Nanobody edits against the naphthalene 1,2-dioxygenase system ferredoxin component

Target sequence: MNAKFTWHVAAALADIKQGEAIGLEIAGHHVALYRVGDQFYATGNICTHADALLSDGMLDECEIECPLHMGRFDIRTGEALTSPVEIDIPTYQVRIRDDQLEVCLPN

Starting nanobody, numbered sequentially along the chain: QVQLVESGGGLVQPGGSLRLSCAASGFTFSDYLLTWVRQAPGKGPEWIATIFDNGNKYYDDSTKGRFTISRDNAKNTLYLQMTSLKPEDTALYYCAKIDFDDGDEIDVEFDYRGPGTQVTVSS

The predicted pose of the binder on its target:
Amino acid sequence: MNAKFTWHVAAALADIKQGEAIGLEIAGHHVALYRVGDQFYATGNICTHADALLSDGMLDECEIECPLHMGRFDIRTGEALTSPVEIDIPTYQVRIRDDQLEVCLPN
Amino acid sequence: QVQLVESGGGLVQPGGSLRLSCAASGFTFSDYLLTWVRQAPGKGPEWIATIFDNGNKYYDDSTKGRFTISRDNAKNTLYLQMTSLKPEDTALYYCAKIDFDDGDEIDVEFDYRGPGTQVTVSS
Repeated sequence: MNAKFTWHVAAALADIKQGEAIGLEIAGHHVALYRVGDQFYATGNICTHADALLSDGMLDECEIECPLHMGRFDIRTGEALTSPVEIDIPTYQVRIRDDQLEVCLPN
Repeated sequence: QVQLVESGGGLVQPGGSLRLSCAASGFTFSDYLLTWVRQAPGKGPEWIATIFDNGNKYYDDSTKGRFTISRDNAKNTLYLQMTSLKPEDTALYYCAKIDFDDGDEIDVEFDYRGPGTQVTVSS
């Protein structure tokens, strides 16, 4: 079987502030990165309800609020939590390597 | 000794649902990526989905939206919830474990397997 996932360097750890969400395009994927305490998370960056970037929204602990219609997702699971969002967002594996955050993305 | 034992297959009509289970033993379940693979008669293995130790899930496009992978680390069990089943989903379904490595790519390989569990979708 062919390789299904590739690790990509996304950001230096120092470039992601505590409680911050940042948006990136990596290998054709729209990715949001989050820092909550000492933990890092990655999701798709496009809100499933509307053309909005989750990285422009408000991060409240592990819930990211879409800036357009205030729907919330759990950044750990991708679960759509509140109206108007109903469709979960993708989540991606992260790892720390050489003080960089890497994101595992499908090929 | 590593064991992976699949169950939950059966005969189902098109549009039906099944939930497959994979009972694991002989390794620290929570440390591994877990994968479902299927093999139809006369075809090579097809990757379906992989779930990481933290619950992040990846799916092949062909079953995306119809199949859901999940794990219960307390019970050492991997699941595949299948819905909207089609005749082309007819196959022998296997679970597998994958070691983490330091590489830049993760290949899905058929590592350890039991007899698999047969899913047959027919009217």

None of these binders has been made or assayed; all structures and outcomes are predictions.

Round 1 changes the binder's isoleucine 106 to leucine, in CDR3. Ile106 rests against target Phe5 and Trp7 and forms backbone hydrogen bonds with Lys4 and Phe5. With this edit, the target is predicted to find the binder a looser partner. No reliable pose emerges, but the two residues are isomers, so shape probably matters here. The starting design remains the parent, on which the next edits are made.

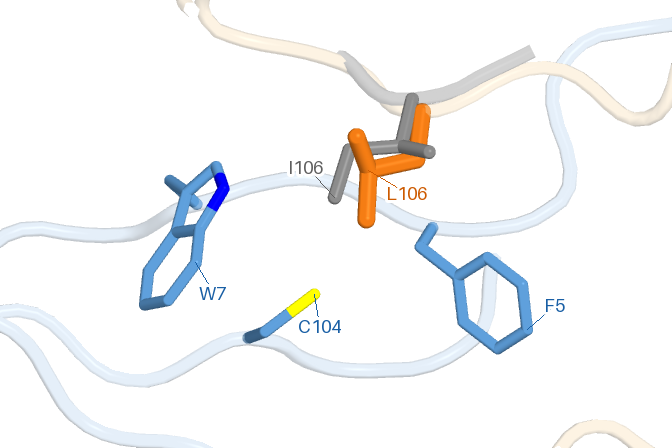
Isoleucine 106 to leucine, with the old side chain gray, the new one orange, and target Phe5, Trp7 and Cys104 blue. Throughout, dashed lines are the polar contacts of just the one model drawn; some don't hold up in repeat predictions, and the text doesn't count them.

Round 2 combines tyrosine 58 to alanine in CDR2 with aspartate 104 to isoleucine and valine 108 to tryptophan in CDR3. Tyr58 lies against target Phe5, Tyr92, Cys104 and Pro106, Asp104 forms a salt bridge with target Arg97, and Val108 touches target Lys4. Predicted verdict: a large loss. The pose is uncertain; losing the ring, losing the charge or adding bulk could each contribute.

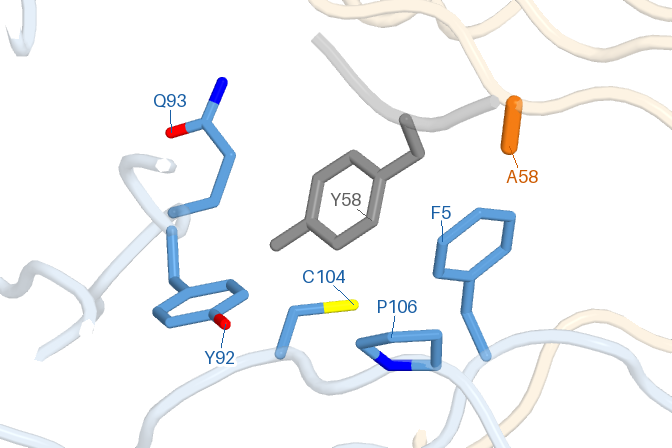
Tyrosine 58 to alanine, with target Phe5, Tyr92, Gln93, Cys104 and Pro106.

Round 3 makes aspartate 104 to glutamate, isoleucine 106 to tyrosine and valine 108 to leucine. Together, the old residues engage target Lys4, Phe5, Trp7 and Arg97. The short version: worse binding expected. Charge is preserved, and without a dependable pose the cause stays open.

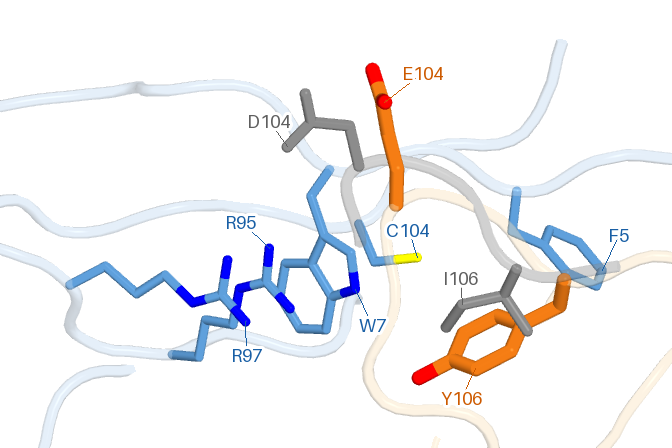
Isoleucine 106 to tyrosine and aspartate 104 to glutamate, with target Phe5, Trp7, Arg95 and Arg97.

Round 4 makes aspartate 53 to serine and asparagine 56 to leucine in CDR2, plus aspartate 107 to valine in CDR3. Asp53 grazes target Gln93, Asn56 hydrogen-bonds to target Thr91, Tyr92 and Gln93, and Asp107 bonds to the backbone of target Ala3. Built this way, the binder is predicted to hold the target more loosely. It cannot be placed with confidence, and no single edit can be blamed.

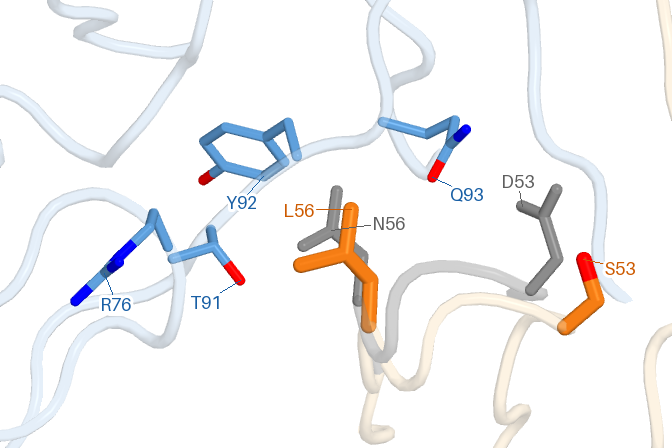
Asparagine 56 to leucine and aspartate 53 to serine, with target Arg76, Thr91, Tyr92 and Gln93.

Round 5 joins tyrosine 58 to alanine and valine 108 to tryptophan with aspartate 102 to glutamate in CDR3. Tyr58 and Val108 meet the target around Phe5 and Lys4, while the Asp102 backbone bonds to target Arg97. Computed verdict: a large loss. No clear pose forms. Binder Asp104 is intact this time, so suspicion falls on the two edits shared with round 2.

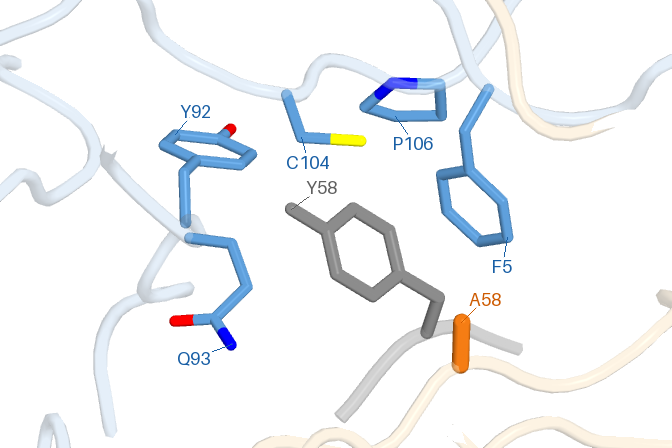
Tyrosine 58 to alanine, beside target Phe5, Tyr92, Cys104 and Pro106.

Round 6 makes aspartate 31 to serine in CDR1, aspartate 53 to glutamate and asparagine 56 to proline. Asp31 has no lasting contact, Asp53 brushes target Gln93, and Asn56 hydrogen-bonds along target Thr91 to Gln93. In short: better predicted binding. Ser31 and Glu53 add no contact, while Pro56 settles against target Tyr92 and Gln93. Proline may stiffen the loop enough to repay the lost hydrogen bonds, though its effect is not isolated. All three edits enter the parent.

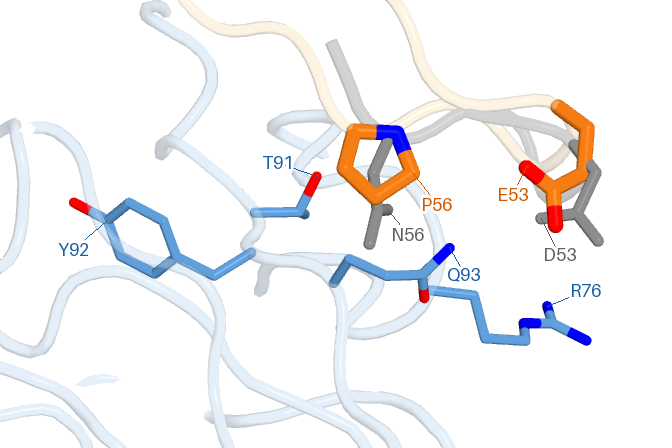
Asparagine 56 to proline and aspartate 53 to glutamate, with target Thr91, Tyr92 and Gln93.

Round 7 pairs proline 56 to tyrosine with aspartate 102 to glutamate. Pro56 sits on target Tyr92 and Gln93, and the Asp102 backbone bonds to target Arg97. With these edits, the target is expected to find a far looser partner. There is no trustworthy pose; tyrosine may be too bulky at 56, but the glutamate could also contribute.

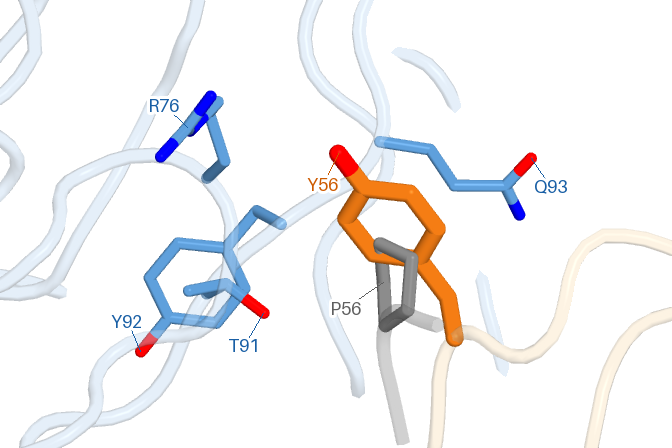
Proline 56 to tyrosine, with target Arg76, Thr91, Tyr92 and Gln93.

Round 8 changes phenylalanine 52 to valine in CDR2, where the ring leans on target Gln93. Predicted verdict: a loss. Val52 hardly reaches Gln93, and binder Asn54 loses its hydrogen bond to that residue, although Pro56 gains contact with target Thr91. The ring probably helps hold the glutamine in position for bonding.

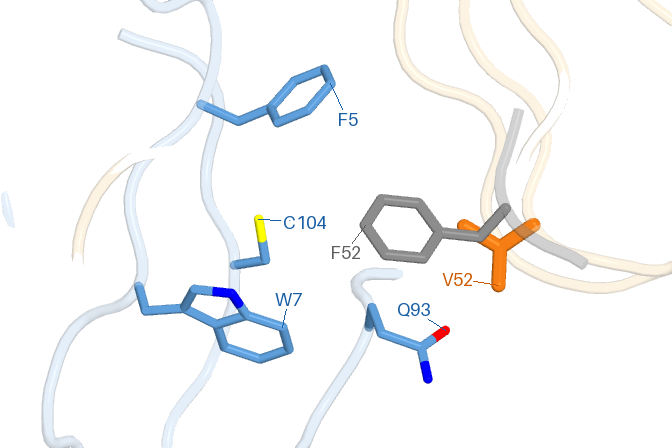
Phenylalanine 52 to valine, with target Phe5, Trp7, Gln93 and Cys104.

Round 9 changes glycine 103 to asparagine in CDR3, where the backbone hydrogen-bonds to target Arg95. The short version: about the same predicted binding. Asn103 only skims target Trp7 and Arg95, suggesting that the original bond contributes little. The parent keeps glycine.

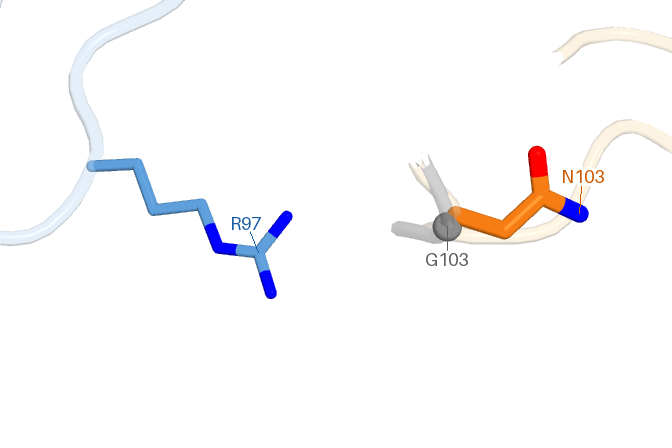
Glycine 103 to asparagine, with target Arg97.

Round 10 makes tyrosine 58 to arginine, aspartate 102 to tyrosine and aspartate 104 to phenylalanine. Tyr58 occupies the patch around target Phe5 and Tyr92, and both aspartates engage target Arg97. If these edits go in, the modelled partnership is far looser. No pose is reliable. Removing two negative charges and adding a positive one plausibly suits this arginine-bearing surface poorly, on top of losing the ring at 58.

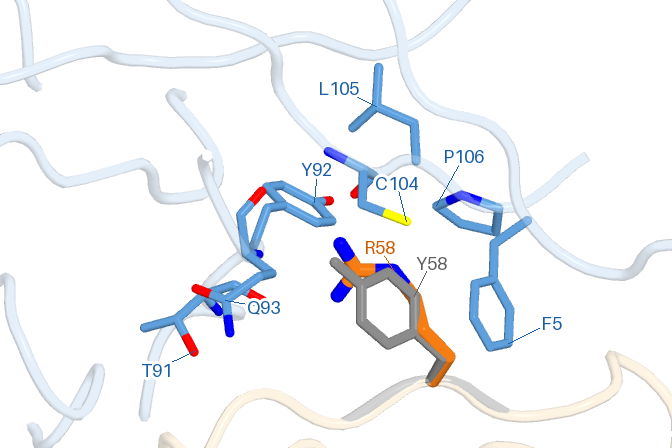
Tyrosine 58 to arginine, overlaid on the parent's pose, with target Phe5, Tyr92, Cys104 and Pro106.

Round 11 changes isoleucine 106 to phenylalanine. In this parent, Ile106 contacts target Phe5 and pairs with the backbone of Lys4 and Phe5. Computed verdict: a gain. Phe106 keeps the packing and backbone bond with target Phe5 but drops the bond to Lys4. The contacts alone do not explain the gain; a flat ring may fit this aromatic neighbour better than isoleucine or leucine does. Phe106 joins the parent.

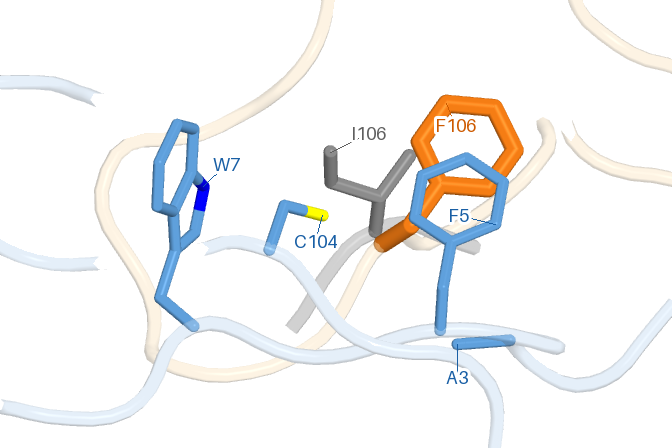
Isoleucine 106 to phenylalanine, with target Ala3, Phe5, Trp7 and Cys104.

Round 12 makes leucine 33 to proline in CDR1 and isoleucine 98 to alanine in CDR3. Neither old residue touches the target consistently. In brief: much better predicted binding. The new residues make no stable contact either, but in the binder's framework Trp47 now reaches target Asn2 and Ala3, and Asp60 forms a salt bridge with target Lys4. Binder Glu105 leaves target Thr6. The effect looks indirect, perhaps a reshaping of the loops that seats the target's N-terminus against the framework. Both edits are carried forward.

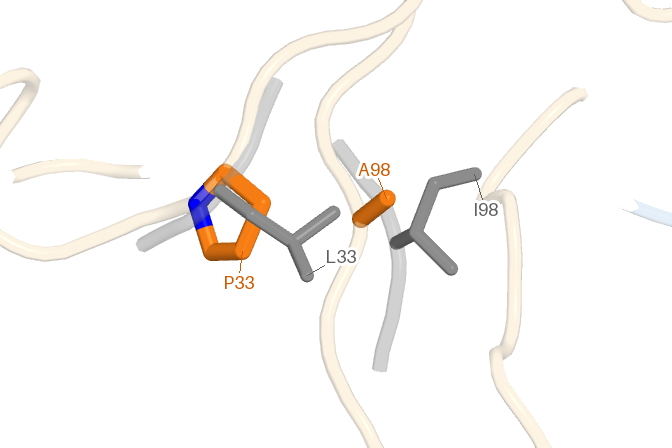
Leucine 33 to proline and isoleucine 98 to alanine, with no target residue near enough to draw.

Round 13 changes tyrosine 58 to asparagine. Tyr58 contacts target Phe5, Tyr92, Cys104, Leu105 and Pro106 and hydrogen-bonds to the backbone of Gln93 and Cys104. Given this edit, the target is predicted to find a much looser partner. Asn58 retains only target Phe5 and adds a bond to the Thr91 backbone, while several other contacts rearrange. A short amide apparently cannot both fill this patch and reach the backbone groups that tyrosine does.

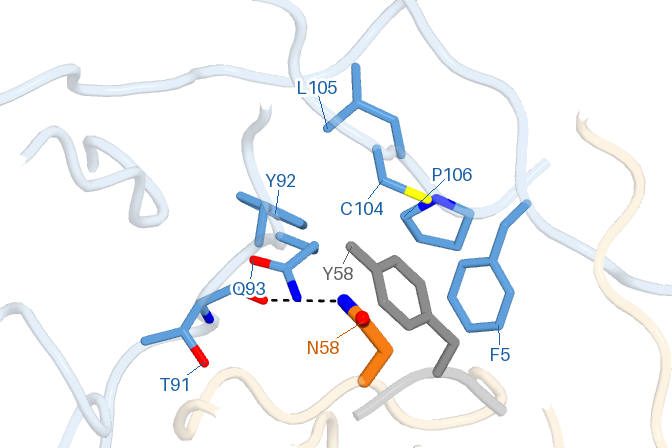
Tyrosine 58 to asparagine, with target Phe5, Thr91, Tyr92, Gln93 and Cys104.

Round 14 changes phenylalanine 100 to tyrosine in CDR3, where the ring lies against target Phe5 and Trp7. Predicted verdict: a large loss. Tyr100 keeps Phe5 but loses Trp7, and binder Trp47 and Phe106 release target Asn2 and Ala3, respectively. The added hydroxyl probably lacks room or a bonding partner in this nonpolar cluster.

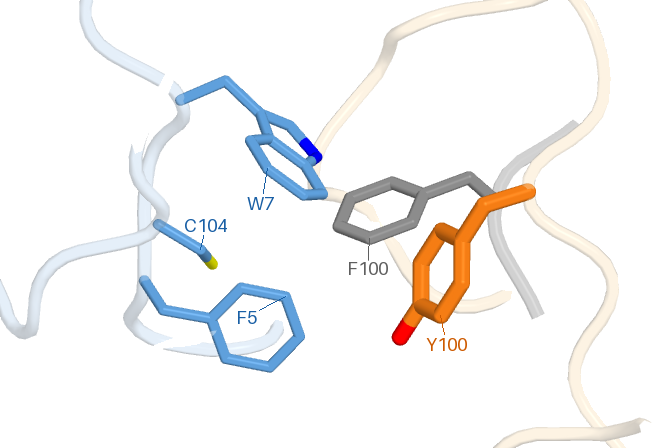
Phenylalanine 100 to tyrosine, with target Phe5, Trp7 and Cys104.

Round 15 makes asparagine 54 to glutamine, proline 56 to leucine and tyrosine 58 to aspartate. These CDR2 residues cover target Thr91 to Gln93 and the patch beside Phe5. The short version: far worse binding expected. The pose is unresolved. Round 13 suggests that losing Tyr58 could suffice, though the other edits may add to it.

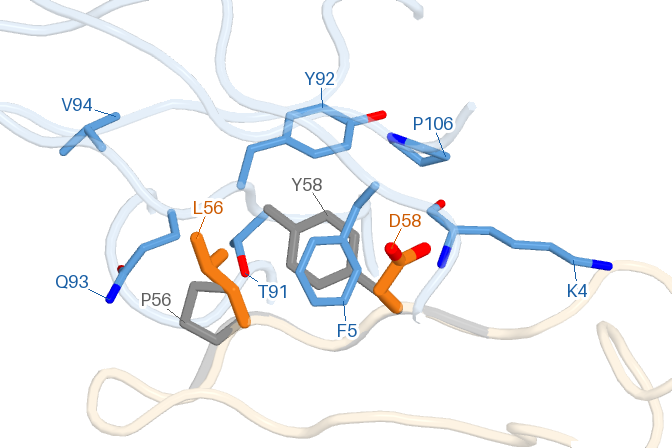
Tyrosine 58 to aspartate and proline 56 to leucine, overlaid on the parent's pose, with target Phe5, Thr91, Tyr92 and Gln93.

Round 16 changes glutamate 53 to histidine, at a position that only brushes target Gln93. With this edit, the target is predicted to find an essentially unchanged partner. His53 is just as peripheral, which likely explains the tolerance. The parent keeps glutamate.

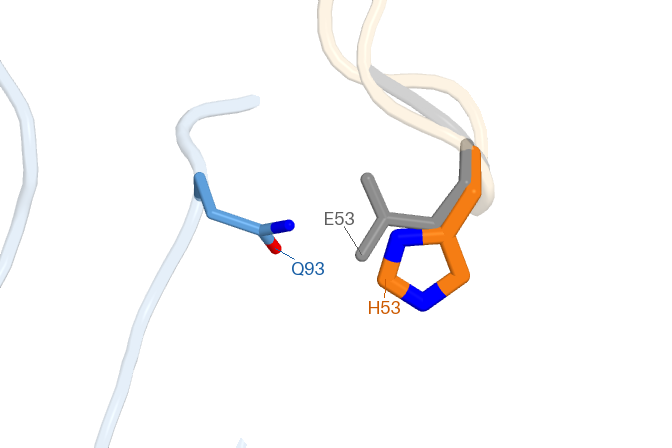
Glutamate 53 to histidine, with target Gln93.

Round 17 pairs asparagine 54 to glycine with phenylalanine 106 to isoleucine. Asn54 hydrogen-bonds to target Gln93, and Phe106 covers target Ala3 and Phe5. Computed verdict: a large loss. Gly54 bonds to Gln93 through its backbone, Ile106 touches only Phe5, and binder Phe100 loses target Trp7. A preference for phenylalanine at 106 agrees with round 11, but glycine's flexibility may also cost something.

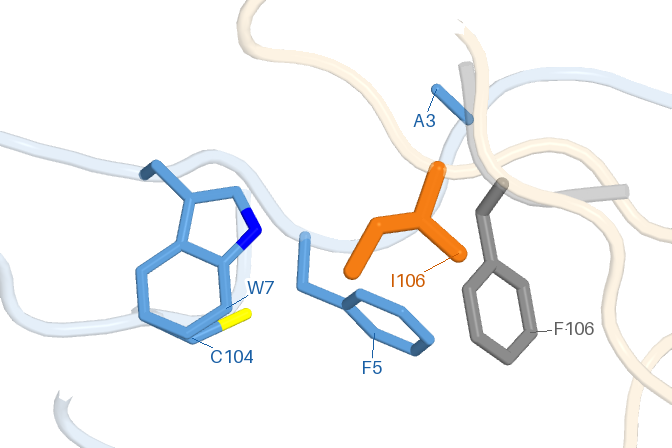
Phenylalanine 106 to isoleucine, with target Ala3, Phe5, Trp7 and Cys104.

Round 18 makes threonine 50 to serine in CDR2 and phenylalanine 106 to asparagine. Both old residues press on target Phe5. In short: worse predicted binding. Ser50 scarcely reaches Phe5, Asn106 hydrogen-bonds to target Asn107 instead, and binder Asp104 loses its salt bridge to target Arg97. Thinner packing around Phe5 probably outweighs the contacts that binder Val108 gains with target Met1 and Ala3.

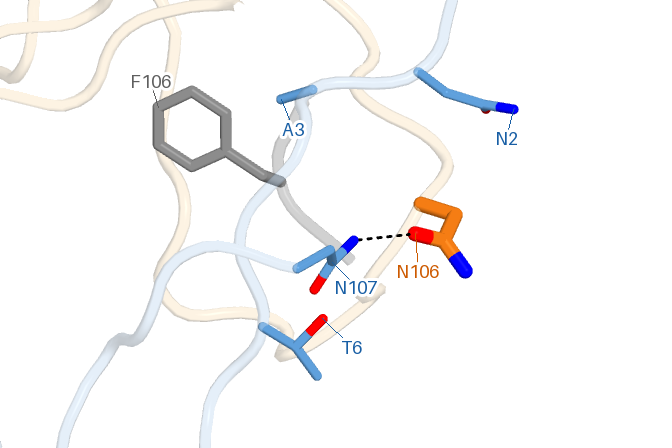
Phenylalanine 106 to asparagine, with the parent overlaid on the new pose, beside target Asn2, Ala3, Thr6 and Asn107.

Round 19 makes proline 56 to phenylalanine, lysine 57 to asparagine and phenylalanine 100 to leucine. Pro56 lines target Thr91 to Gln93, its neighbour Lys57 grazes Thr91, and Phe100 contacts target Phe5 and Trp7. With these edits, the target is expected to find a far looser partner. The pose shifts: Phe56 keeps proline's contacts, Leu100 disengages, and binder Asp104 approaches the like-charged target Glu102. Losing the ring at 100 is a plausible cause, though not isolated.

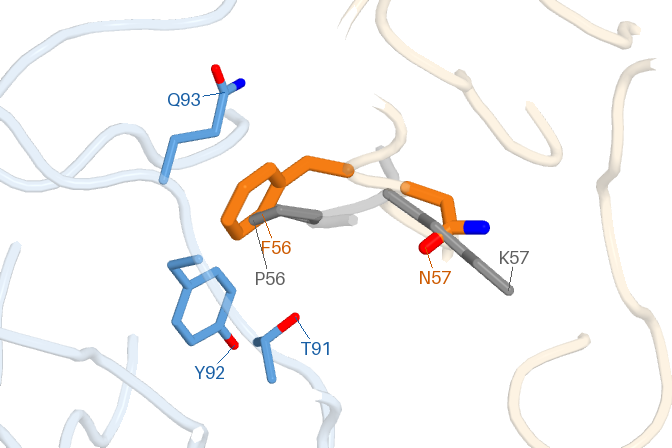
Proline 56 to phenylalanine and lysine 57 to asparagine, with target Thr91, Tyr92 and Gln93.

The best design is the parent from round 12, predicted to bind far better than the start and modelled with a confident interface. It carries Ser31, Pro33, Glu53, Pro56, Ala98 and Phe106.

Final sequence: QVQLVESGGGLVQPGGSLRLSCAASGFTFSSYPLTWVRQAPGKGPEWIATIFENGPKYYDDSTKGRFTISRDNAKNTLYLQMTSLKPEDTALYYCAKADFDDGDEFDVEFDYRGPGTQVTVSS

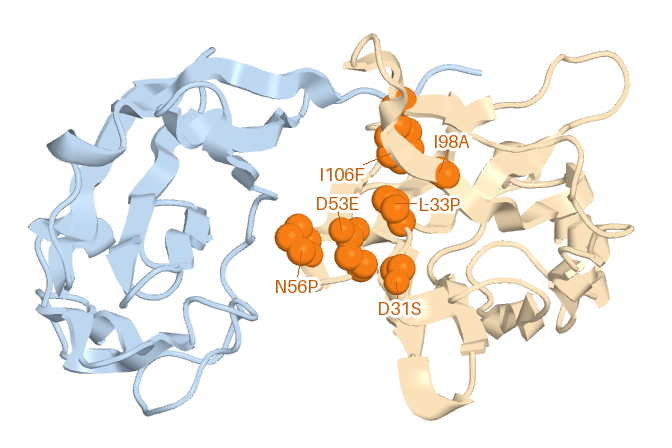
The final complex, with the target pale blue, the binder pale orange, and side chains that differ from the start as orange spheres.

The predictions favor a binder that surrounds target Phe5 and Trp7 with aromatic rings. Single edits support tyrosine at 58, which combines packing with hydrogen bonds to the target backbone, and phenylalanine at 52, 100 and 106. Binder Thr50 adds to that cluster. Along target Thr91 to Gln93, the favored binder has a hydrogen-bonding Asn54 and a compact Pro56.

Around this core, acidic residues meet basic ones: binder Asp104 pairs with target Arg95 and Arg97, and binder Asp60 with target Lys4. The binder's nonpolar Val37, Pro45, Trp47, Val108 and Phe110 receive target Met1. Binder Pro33 and Ala98 are favored as a pair despite making no steady contact, while positions 53 and 103 tolerate the single edits tried. The predictions argue against shrinking the rings at 52 or 58, adding a hydroxyl at 100, or placing an aliphatic residue at 106. Larger residues at 56 and removal of the charge at 104 also fare poorly, though only ever tried alongside other edits.